# A nanobody against the archaeal protein SAMN05216439_1321

The binder covers a patch of helices, strands and loops on SAMN05216439_1321, where hydrophobic side chains lie among charged and polar groups.

Target sequence: MISDKSGQYLVKLAGNAIRQYLETGEKIKKSEDYPIELDEKLGVFVTLNKNSNLRGCIGYAEPIMSAIEATIDVAIAAAVNDPRFPQVSLDELETLDLEVTVLTKPELIPVAHYNQYFDEIEIGRDGLIIQKGYSRGLLLPQVATENRFSVEDFLEHTCMKAGISTDSWMDESCDVYKFQGQIFK

Starting nanobody (VHH): QVQLVETGGGLVQPGGSLRLSCTASGFTMVFYMDNWVRQAPGKGLEWLSSISQFTAVKTYADSVKGRFTISRDNAKNTLYLQMNSLQPDDTAVYFCARTVLGYDGGYGTYWGQGTQVTVSS

Modelled complex:
Amino acid sequence: MISDKSGQYLVKLAGNAIRQYLETGEKIKKSEDYPIELDEKLGVFVTLNKNSNLRGCIGYAEPIMSAIEATIDVAIAAAVNDPRFPQVSLDELETLDLEVTVLTKPELIPVAHYNQYFDEIEIGRDGLIIQKGYSRGLLLPQVATENRFSVEDFLEHTCMKAGISTDSWMDESCDVYKFQGQIFK
Amino acid sequence: QVQLVETGGGLVQPGGSLRLSCTASGFTMVFYMDNWVRQAPGKGLEWLSSISQFTAVKTYADSVKGRFTISRDNAKNTLYLQMNSLQPDDTAVYFCARTVLGYDGGYGTYWGQGTQVTVSS
């Protein structure tokens, strides 16, 4: 988990990245003066809200970029490359509420029997990753609450996202991970 | 339906070079990140490199940094991996993979069939 100071830095960075892109067509350059913990590779989502309604949301769940690089990239994409919405204009940007969600490192859920998943997974707290061989899928925590999923529903739908049968989470060859999101505004 | 197809594998001598290609089709109206991953005989998957869709941010595993270069040609819908200074321990099946963000707040990864790269004298 990252500090609140670092989270607030990312929110400011996201806004600046969008503004510079809309003004110049160019990506903001990575600053040298930022909290060092943000060099860590973390999953990051940027969410844009307008009057409490979703206006754009893009992220990378996989921690293959530093939090700084990821935030810049997905902030711009949320503003101009979310296919559900038209591109954000400069005037509109000033009316939006920005959120940055930083994902925790996924943790394998250690079970002897698949029945133990019901004790380990908490709806509203946990996101899920399911992997079986090369197949991998992810659902964010809010998917479960917004769709009123049970833990079984959440596991089944994460299997569907991975492109594997809905009961795959019961197999010993299937790895189930959980993670959380830290939201900064 | 979505599809990823790798080409360009083969046999190469130590110190040699290869360029792998991955052609994507059937992906419309989505946000994604493209990846190269390999699996050496008897080993697990090793992530090598990624390139982001919009701003083309490139990342590399330490094991290949400086030797491998990821790139993308959007007009051809094709991802590339230029591999230089190949050594026998680079022998593996190489996969391209596309991670796609779904509108339902989740995402999945699509894989190509893989292409064999063999580095041997």

All structures and effects on binding here are a prediction model's presumably reasonable guesses, and none is measured. Numbering runs sequentially along each chain, without an antibody scheme.

The starting binder uses all three of its binding loops, CDR1 to CDR3, while its framework rests against target Tyr134. Each mutant is compared with the parent sequence, the best binder so far.

## CDR2 and CDR3 at the interface

Problem: Would you expect tryptophan in place of Phe54 to destabilise the binder–target complex?

Solution: Yes, the complex is likely destabilised. In CDR2, Phe54 nestles against target Tyr21, Ile76, Val80 and Asn81, all in helices. The mutant has no reliable placement, but the larger double ring may fit this patch poorly.

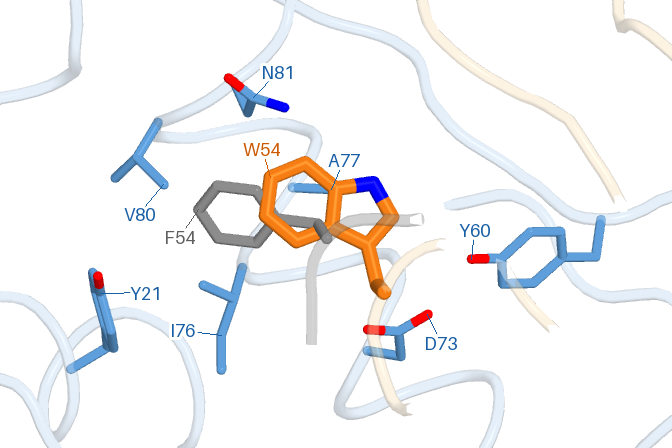
Tryptophan (orange) in place of Phe54 (gray), with target residues in blue, including Tyr21, Ile76 and Val80. Throughout, dashed lines are the polar contacts of just the one model drawn; the text follows the consensus of the predictions, so the two can differ.

Problem: How would you characterise the effect of isoleucine, glycine and methionine in place of Met33, Tyr107 and Gly108, respectively?

Solution: Unfavourable: predicted binding suffers. Met33 in CDR1 covers target Tyr60, Ile64 and Met65. In CDR3, Tyr107 lies against target Ala61, Glu62 and Leu138, while Gly108 only grazes the surface. Losing the ring may matter, but the mutant's position is uncertain and no change is isolated.

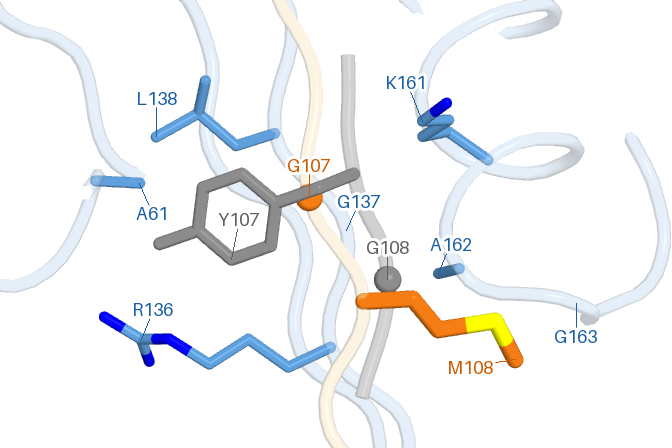
Glycine and methionine in place of Tyr107 and Gly108, near target Ala61, Leu138 and Lys161.

Problem: Is glutamate in place of Thr55 an improvement or a regression over the parent sequence?

Solution: A predicted regression. Thr55 in CDR2 touches target Lys27 and hydrogen-bonds to target Asp73. No dependable complex emerges, plausibly because glutamate replaces a hydrogen-bond donor with a negative charge beside that aspartate.

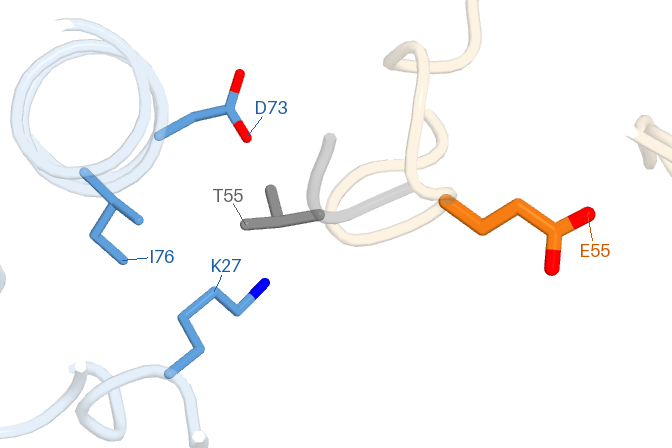
Glutamate in place of Thr55, overlaid on the parent's pose near target Lys27 and Asp73.

Problem: Does aspartate in place of Ser52 make this binder stickier?

Solution: No, it is predicted to be less sticky. Ser52, also in CDR2, touches target Tyr60 and hydrogen-bonds to target Asp73. The mutant's contacts are unresolved, though two neighbouring carboxylates would tend to repel.

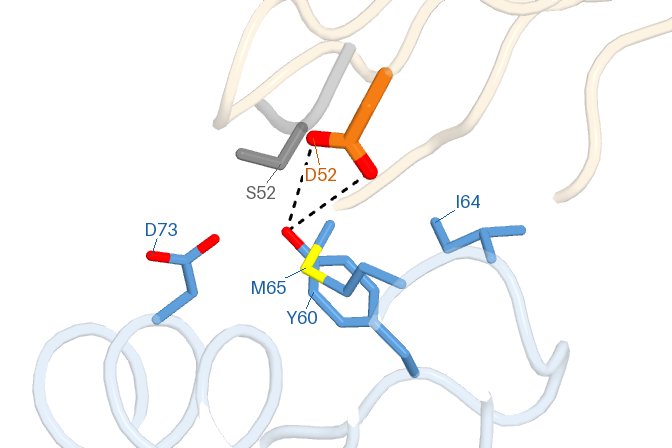
Aspartate in place of Ser52, near target Tyr60 and Asp73.

Problem: What's the likely effect of methionine in place of Ser52?

Solution: Likely a loss in binding, with no trustworthy arrangement of the chains. Methionine is uncharged, so repulsion cannot explain both results at this position. A need for a small hydroxyl-bearing partner for target Asp73 would fit both.

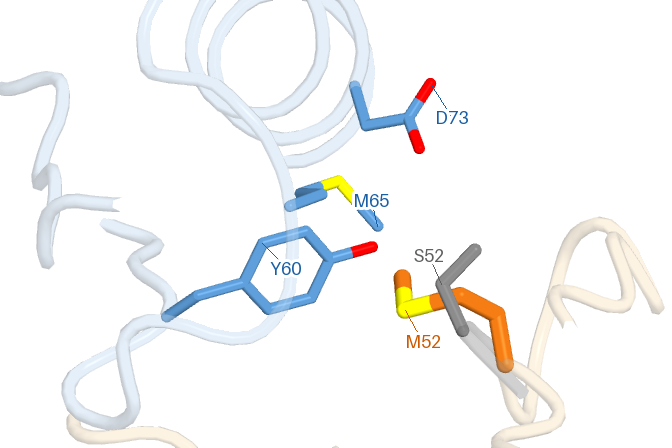
Methionine in place of Ser52, near target Tyr60, Met65 and Asp73.

Problem: In your view, is the mutant with glycine in place of Ser52 and serine in place of Asp104 a gain or a loss?

Solution: Seemingly a loss, as modelled. The changes remove the hydroxyl that bonds to target Asp73 and the CDR3 charge that forms a salt bridge with target Lys161. Either could matter, and the mutant cannot be placed reliably.

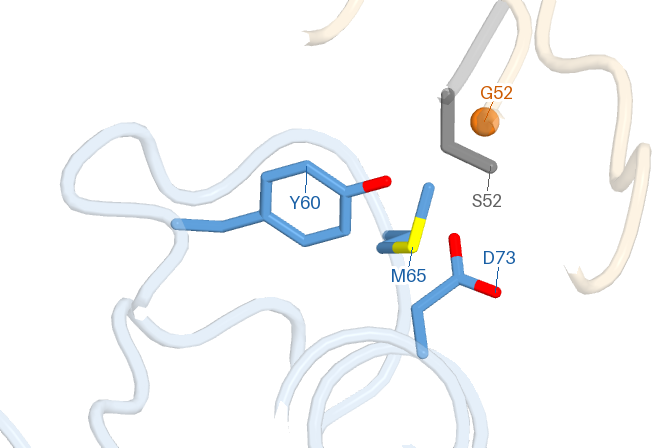
Glycine in place of Ser52, near target Tyr60 and Asp73.

## The binder's loops across the target's helices and loops

Problem: Would you expect arginine, glutamate and threonine in place of Met29, Ala56 and Val57 to destabilise the complex?

Solution: No, the complex is likely stabilised, and this mutant becomes the parent sequence. In CDR1, Arg29 keeps methionine's contact with target Pro83 and adds a hydrogen bond to its backbone. In CDR2, Thr57 still touches target Met65, as valine does, while its hydroxyl bonds to target Lys27 and Asp73. Position 56 has no consistent contact before or after.

Elsewhere, binder Met33 leaves target Met65, and binder Thr55 loses its backbone bond to target Asp73. The new bonds may outweigh these losses, but no single change can take the credit.

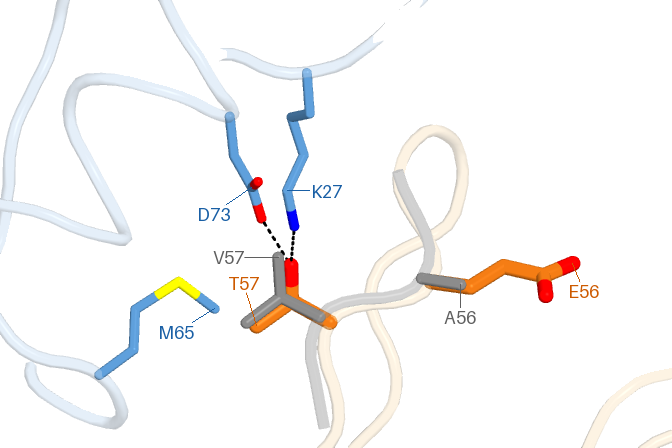
Threonine and glutamate in place of Val57 and Ala56, with target Lys27, Met65 and Asp73.

Problem: How would you characterise tryptophan in place of Ser52 together with tyrosine in place of Phe54?

Solution: Strongly unfavourable: predicted binding suffers greatly. Ser52's hydroxyl, a partner for target Asp73, gives way to a bulky ring, and the ring beside target Tyr21 gains a hydroxyl. Crowding is plausible, but there is no credible pose to check and the changes are not separated.

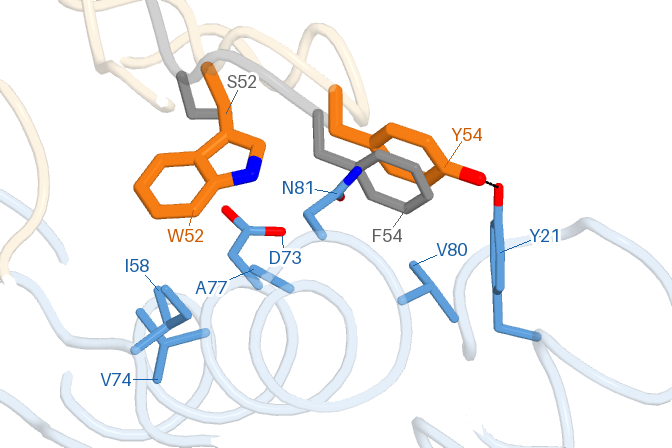
Tyrosine and tryptophan in place of Phe54 and Ser52, near target Tyr21, Asp73 and Asn81.

Problem: Is lysine in place of Thr57 an improvement or a regression?

Solution: A predicted regression. Compact threonine bonds to target Lys27 and Asp73 while touching target Met65. The mutant finds no clear placement, perhaps because lysine is too long or is repelled by the target's lysine.

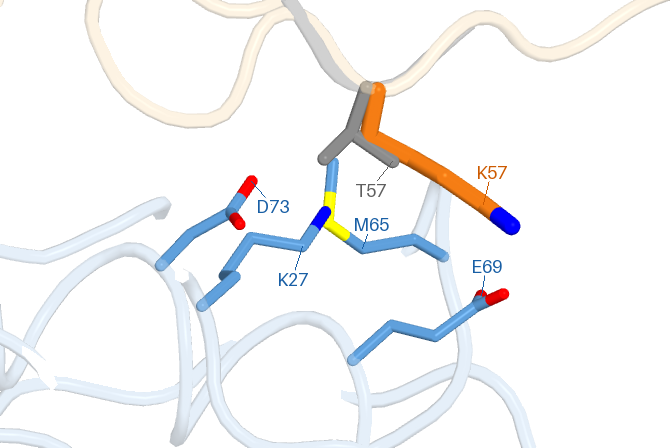
Lysine in place of Thr57, overlaid on the parent's pose near target Lys27, Met65 and Asp73.

Problem: Does tryptophan in place of Tyr107 make the binder stickier?

Solution: No, it is modelled as about equally sticky, so tyrosine stays. Both rings cover target Ala61, Glu62 and Leu138, and the backbone bond to the leucine persists. Tyrosine's hydrogen bond to the glutamate goes, as does binder Arg29's packing against target Pro83, apparently at little net cost.

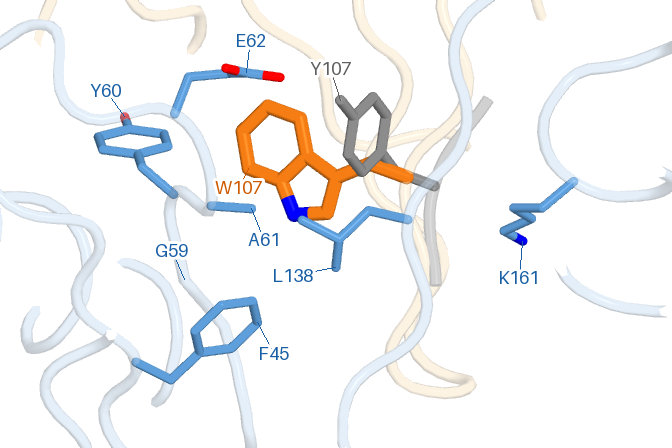
Tryptophan in place of Tyr107, near target Ala61, Glu62 and Leu138.

Problem: What's the likely effect of serine in place of Thr57?

Solution: Likely a gain in binding, and serine is carried forward. It still touches target Met65 but trades hydrogen bonds with target Lys27 and Asp73 for one with target Glu69. The binder shifts, and its Arg29 now bonds to the backbone of target Val80, Asp82 and Phe85.

Binder Arg29, Phe54 and Thr55 lose packing against target Pro83, Val80 and Lys27, respectively. Dropping a methyl group may allow a pose in which arginine's several donors reach a cluster of backbone carbonyls.

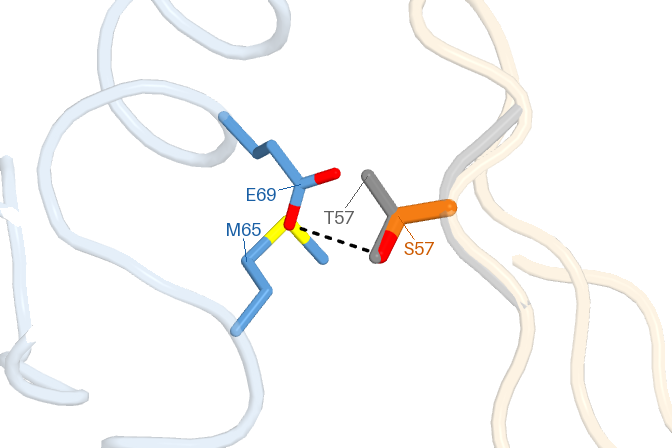
Serine in place of Thr57, with the old binder overlaid on the new pose near target Met65 and Glu69.

## The aromatic contacts and their neighbours

Problem: Would you call methionine, serine and methionine in place of Arg29, Val30 and Phe54 a gain or a loss?

Solution: Seemingly a large loss in predicted binding. Methionine cannot reproduce Arg29's side-chain hydrogen bonds, and position 54 loses the ring that meets target Tyr21, Asp73, Ile76 and Ala77. Val30 bonds to target Asn81 through its backbone, which serine could also do. The mutant's geometry is uncertain, as is each change's share.

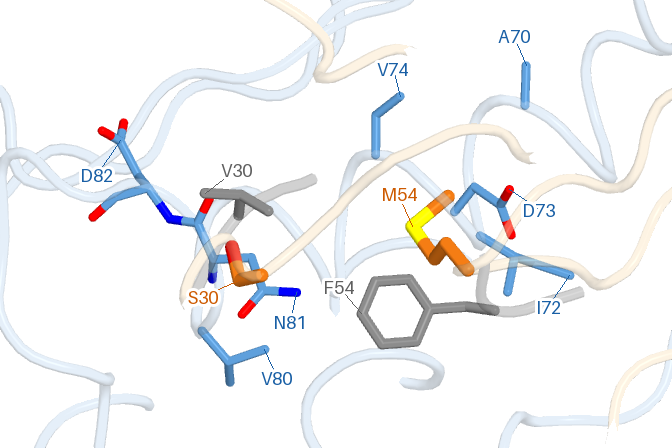
Methionine and serine in place of Phe54 and Val30, overlaid on the parent's pose near target Asp73 and Asn81.

Problem: Would you expect phenylalanine in place of Leu101 to destabilise the complex?

Solution: No, the complex is likely stabilised, and the change joins the parent sequence. Both side chains reach from CDR3 to target Tyr60, on a strand. Two aromatic rings may pack more favourably, but the contacts alone do not explain the gain.

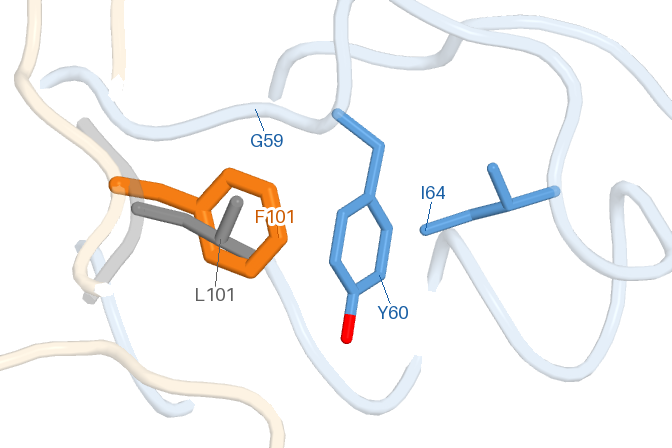
Phenylalanine in place of Leu101, near target Gly59, Tyr60 and Ile64.

Problem: How would you characterise serine, isoleucine and arginine in place of Arg29, Phe31 and Phe54?

Solution: Very unfavourable: computed binding suffers badly, and no convincing complex forms. Serine lacks Arg29's reach to the target backbone. Isoleucine removes a CDR1 ring spanning target Ile58, Tyr60, Asp73, Val74 and Ala77, while arginine at 54 brings charge to a largely hydrophobic patch. Any of these could contribute.

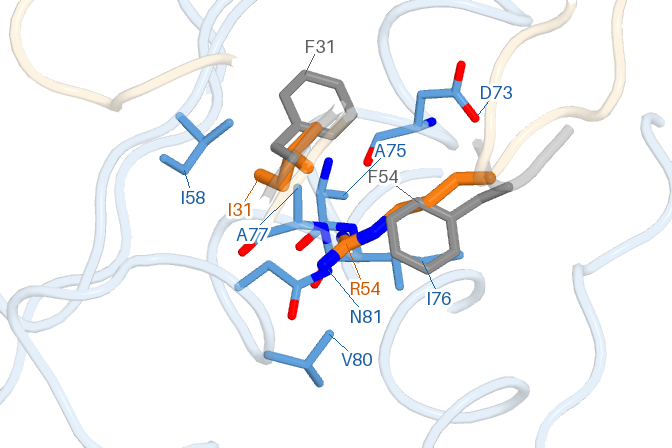
Arginine and isoleucine in place of Phe54 and Phe31, overlaid on the parent's pose near target Ile58, Asp73 and Ile76.

Problem: Is histidine in place of Phe54 an improvement or a regression?

Solution: Neither; it is predicted to perform on par, so the parent sequence stands. The smaller, polar ring keeps target Tyr21, Asp73 and Ile76, loses target Ala77 and hydrogen-bonds to target Asn81. Binder Arg29 also picks up target Gln87. These gains may offset the lost packing.

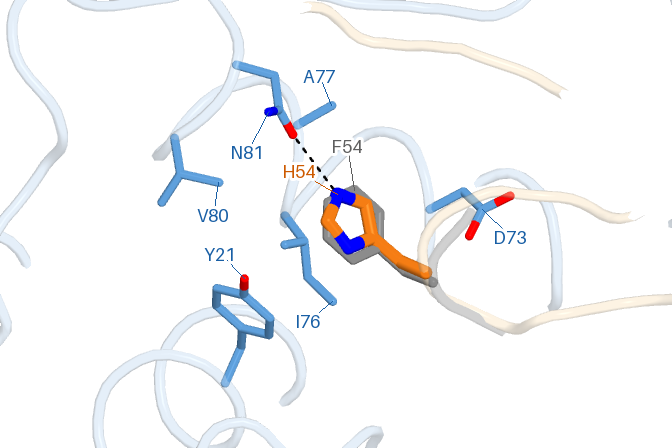
Histidine in place of Phe54, near target Tyr21, Ile76 and Asn81.

Problem: Do tyrosine in place of Phe54 and asparagine in place of Ser57 make the binder stickier?

Solution: Yes, it is expected to be stickier, and both changes are kept. Tyr54 retains phenylalanine's contacts and adds a hydrogen bond to target Asn81. Asn57 rests against target Met65 without serine's bond to target Glu69. Binder Arg29 and Phe31 gain contacts with target Asn81, as does binder Tyr103 with target Pro83.

Neither change is isolated. Tyrosine's acceptance here does cast suspicion on tryptophan at 52 in their earlier pairing, although that parent differs.

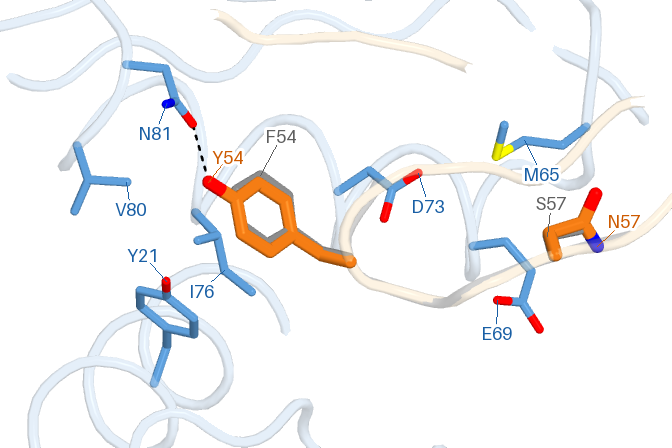
Tyrosine and asparagine in place of Phe54 and Ser57, near target Tyr21, Met65 and Asn81.

Problem: What's the likely effect of glycine in place of Val30 and threonine in place of Ser52?

Solution: Likely a large loss in binding, so neither is kept. Gly30 only brushes target Asn81, where valine makes a backbone hydrogen bond. Thr52 leans on target Met65 instead of bonding to target Asp73.

Target Asn81 also loses its bond from binder Arg29's backbone and its contact with binder Phe31, and binder Met33 leaves target Tyr60. New packing of Arg29 against that asparagine, and a bond from binder Asn57 to target Glu69, apparently cannot compensate. Glycine's flexibility, threonine's branching or both may unsettle the loops.

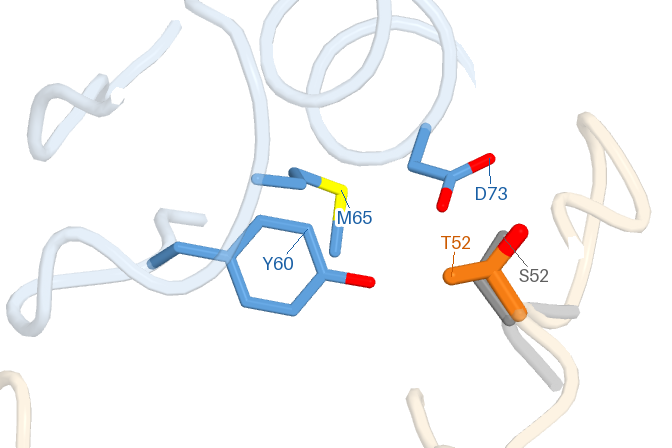
Threonine in place of Ser52, near target Tyr60, Met65 and Asp73.

## The whole interface

The best design carries Arg29, Tyr54, Glu56, Asn57 and Phe101. It is predicted to bind far better than the start, with a confidently modelled interface.

Final sequence: QVQLVETGGGLVQPGGSLRLSCTASGFTRVFYMDNWVRQAPGKGLEWLSSISQYTENKTYADSVKGRFTISRDNAKNTLYLQMNSLQPDDTAVYFCARTVFGYDGGYGTYWGQGTQVTVSS

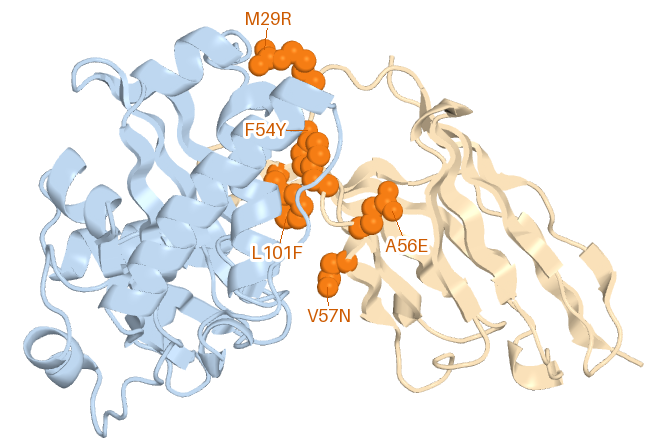
The final complex, with the target pale blue, the binder pale orange and side chains that differ from the start as orange spheres.

The predictions favour a binder that supplies hydrogen bonds to target Asp73 and Asn81 and surrounds them with rings. In CDR2, this means small hydroxyl side chains, Ser52 and Thr55, facing the aspartate. Position 54 suits a single aromatic ring, with tyrosine offering both packing and a bond to the asparagine. Position 57 suits a compact polar residue beside target Met65.

In CDR1, the favoured design has Arg29 reaching the target backbone, Val30 presenting its own backbone to target Asn81, and Phe31 and Met33 against target Tyr60. CDR3 adds Phe101 on that same tyrosine, Tyr103 against target Pro83 and Arg84, and acidic Asp104 opposite target Lys161.

The predictions disfavour acids at binder positions 52 and 55, methionine at 52, tryptophan at 54 and lysine at 57. Every combination that replaces Ser52 also fares worse, and those that remove both Arg29 and the ring at 54 fare far worse.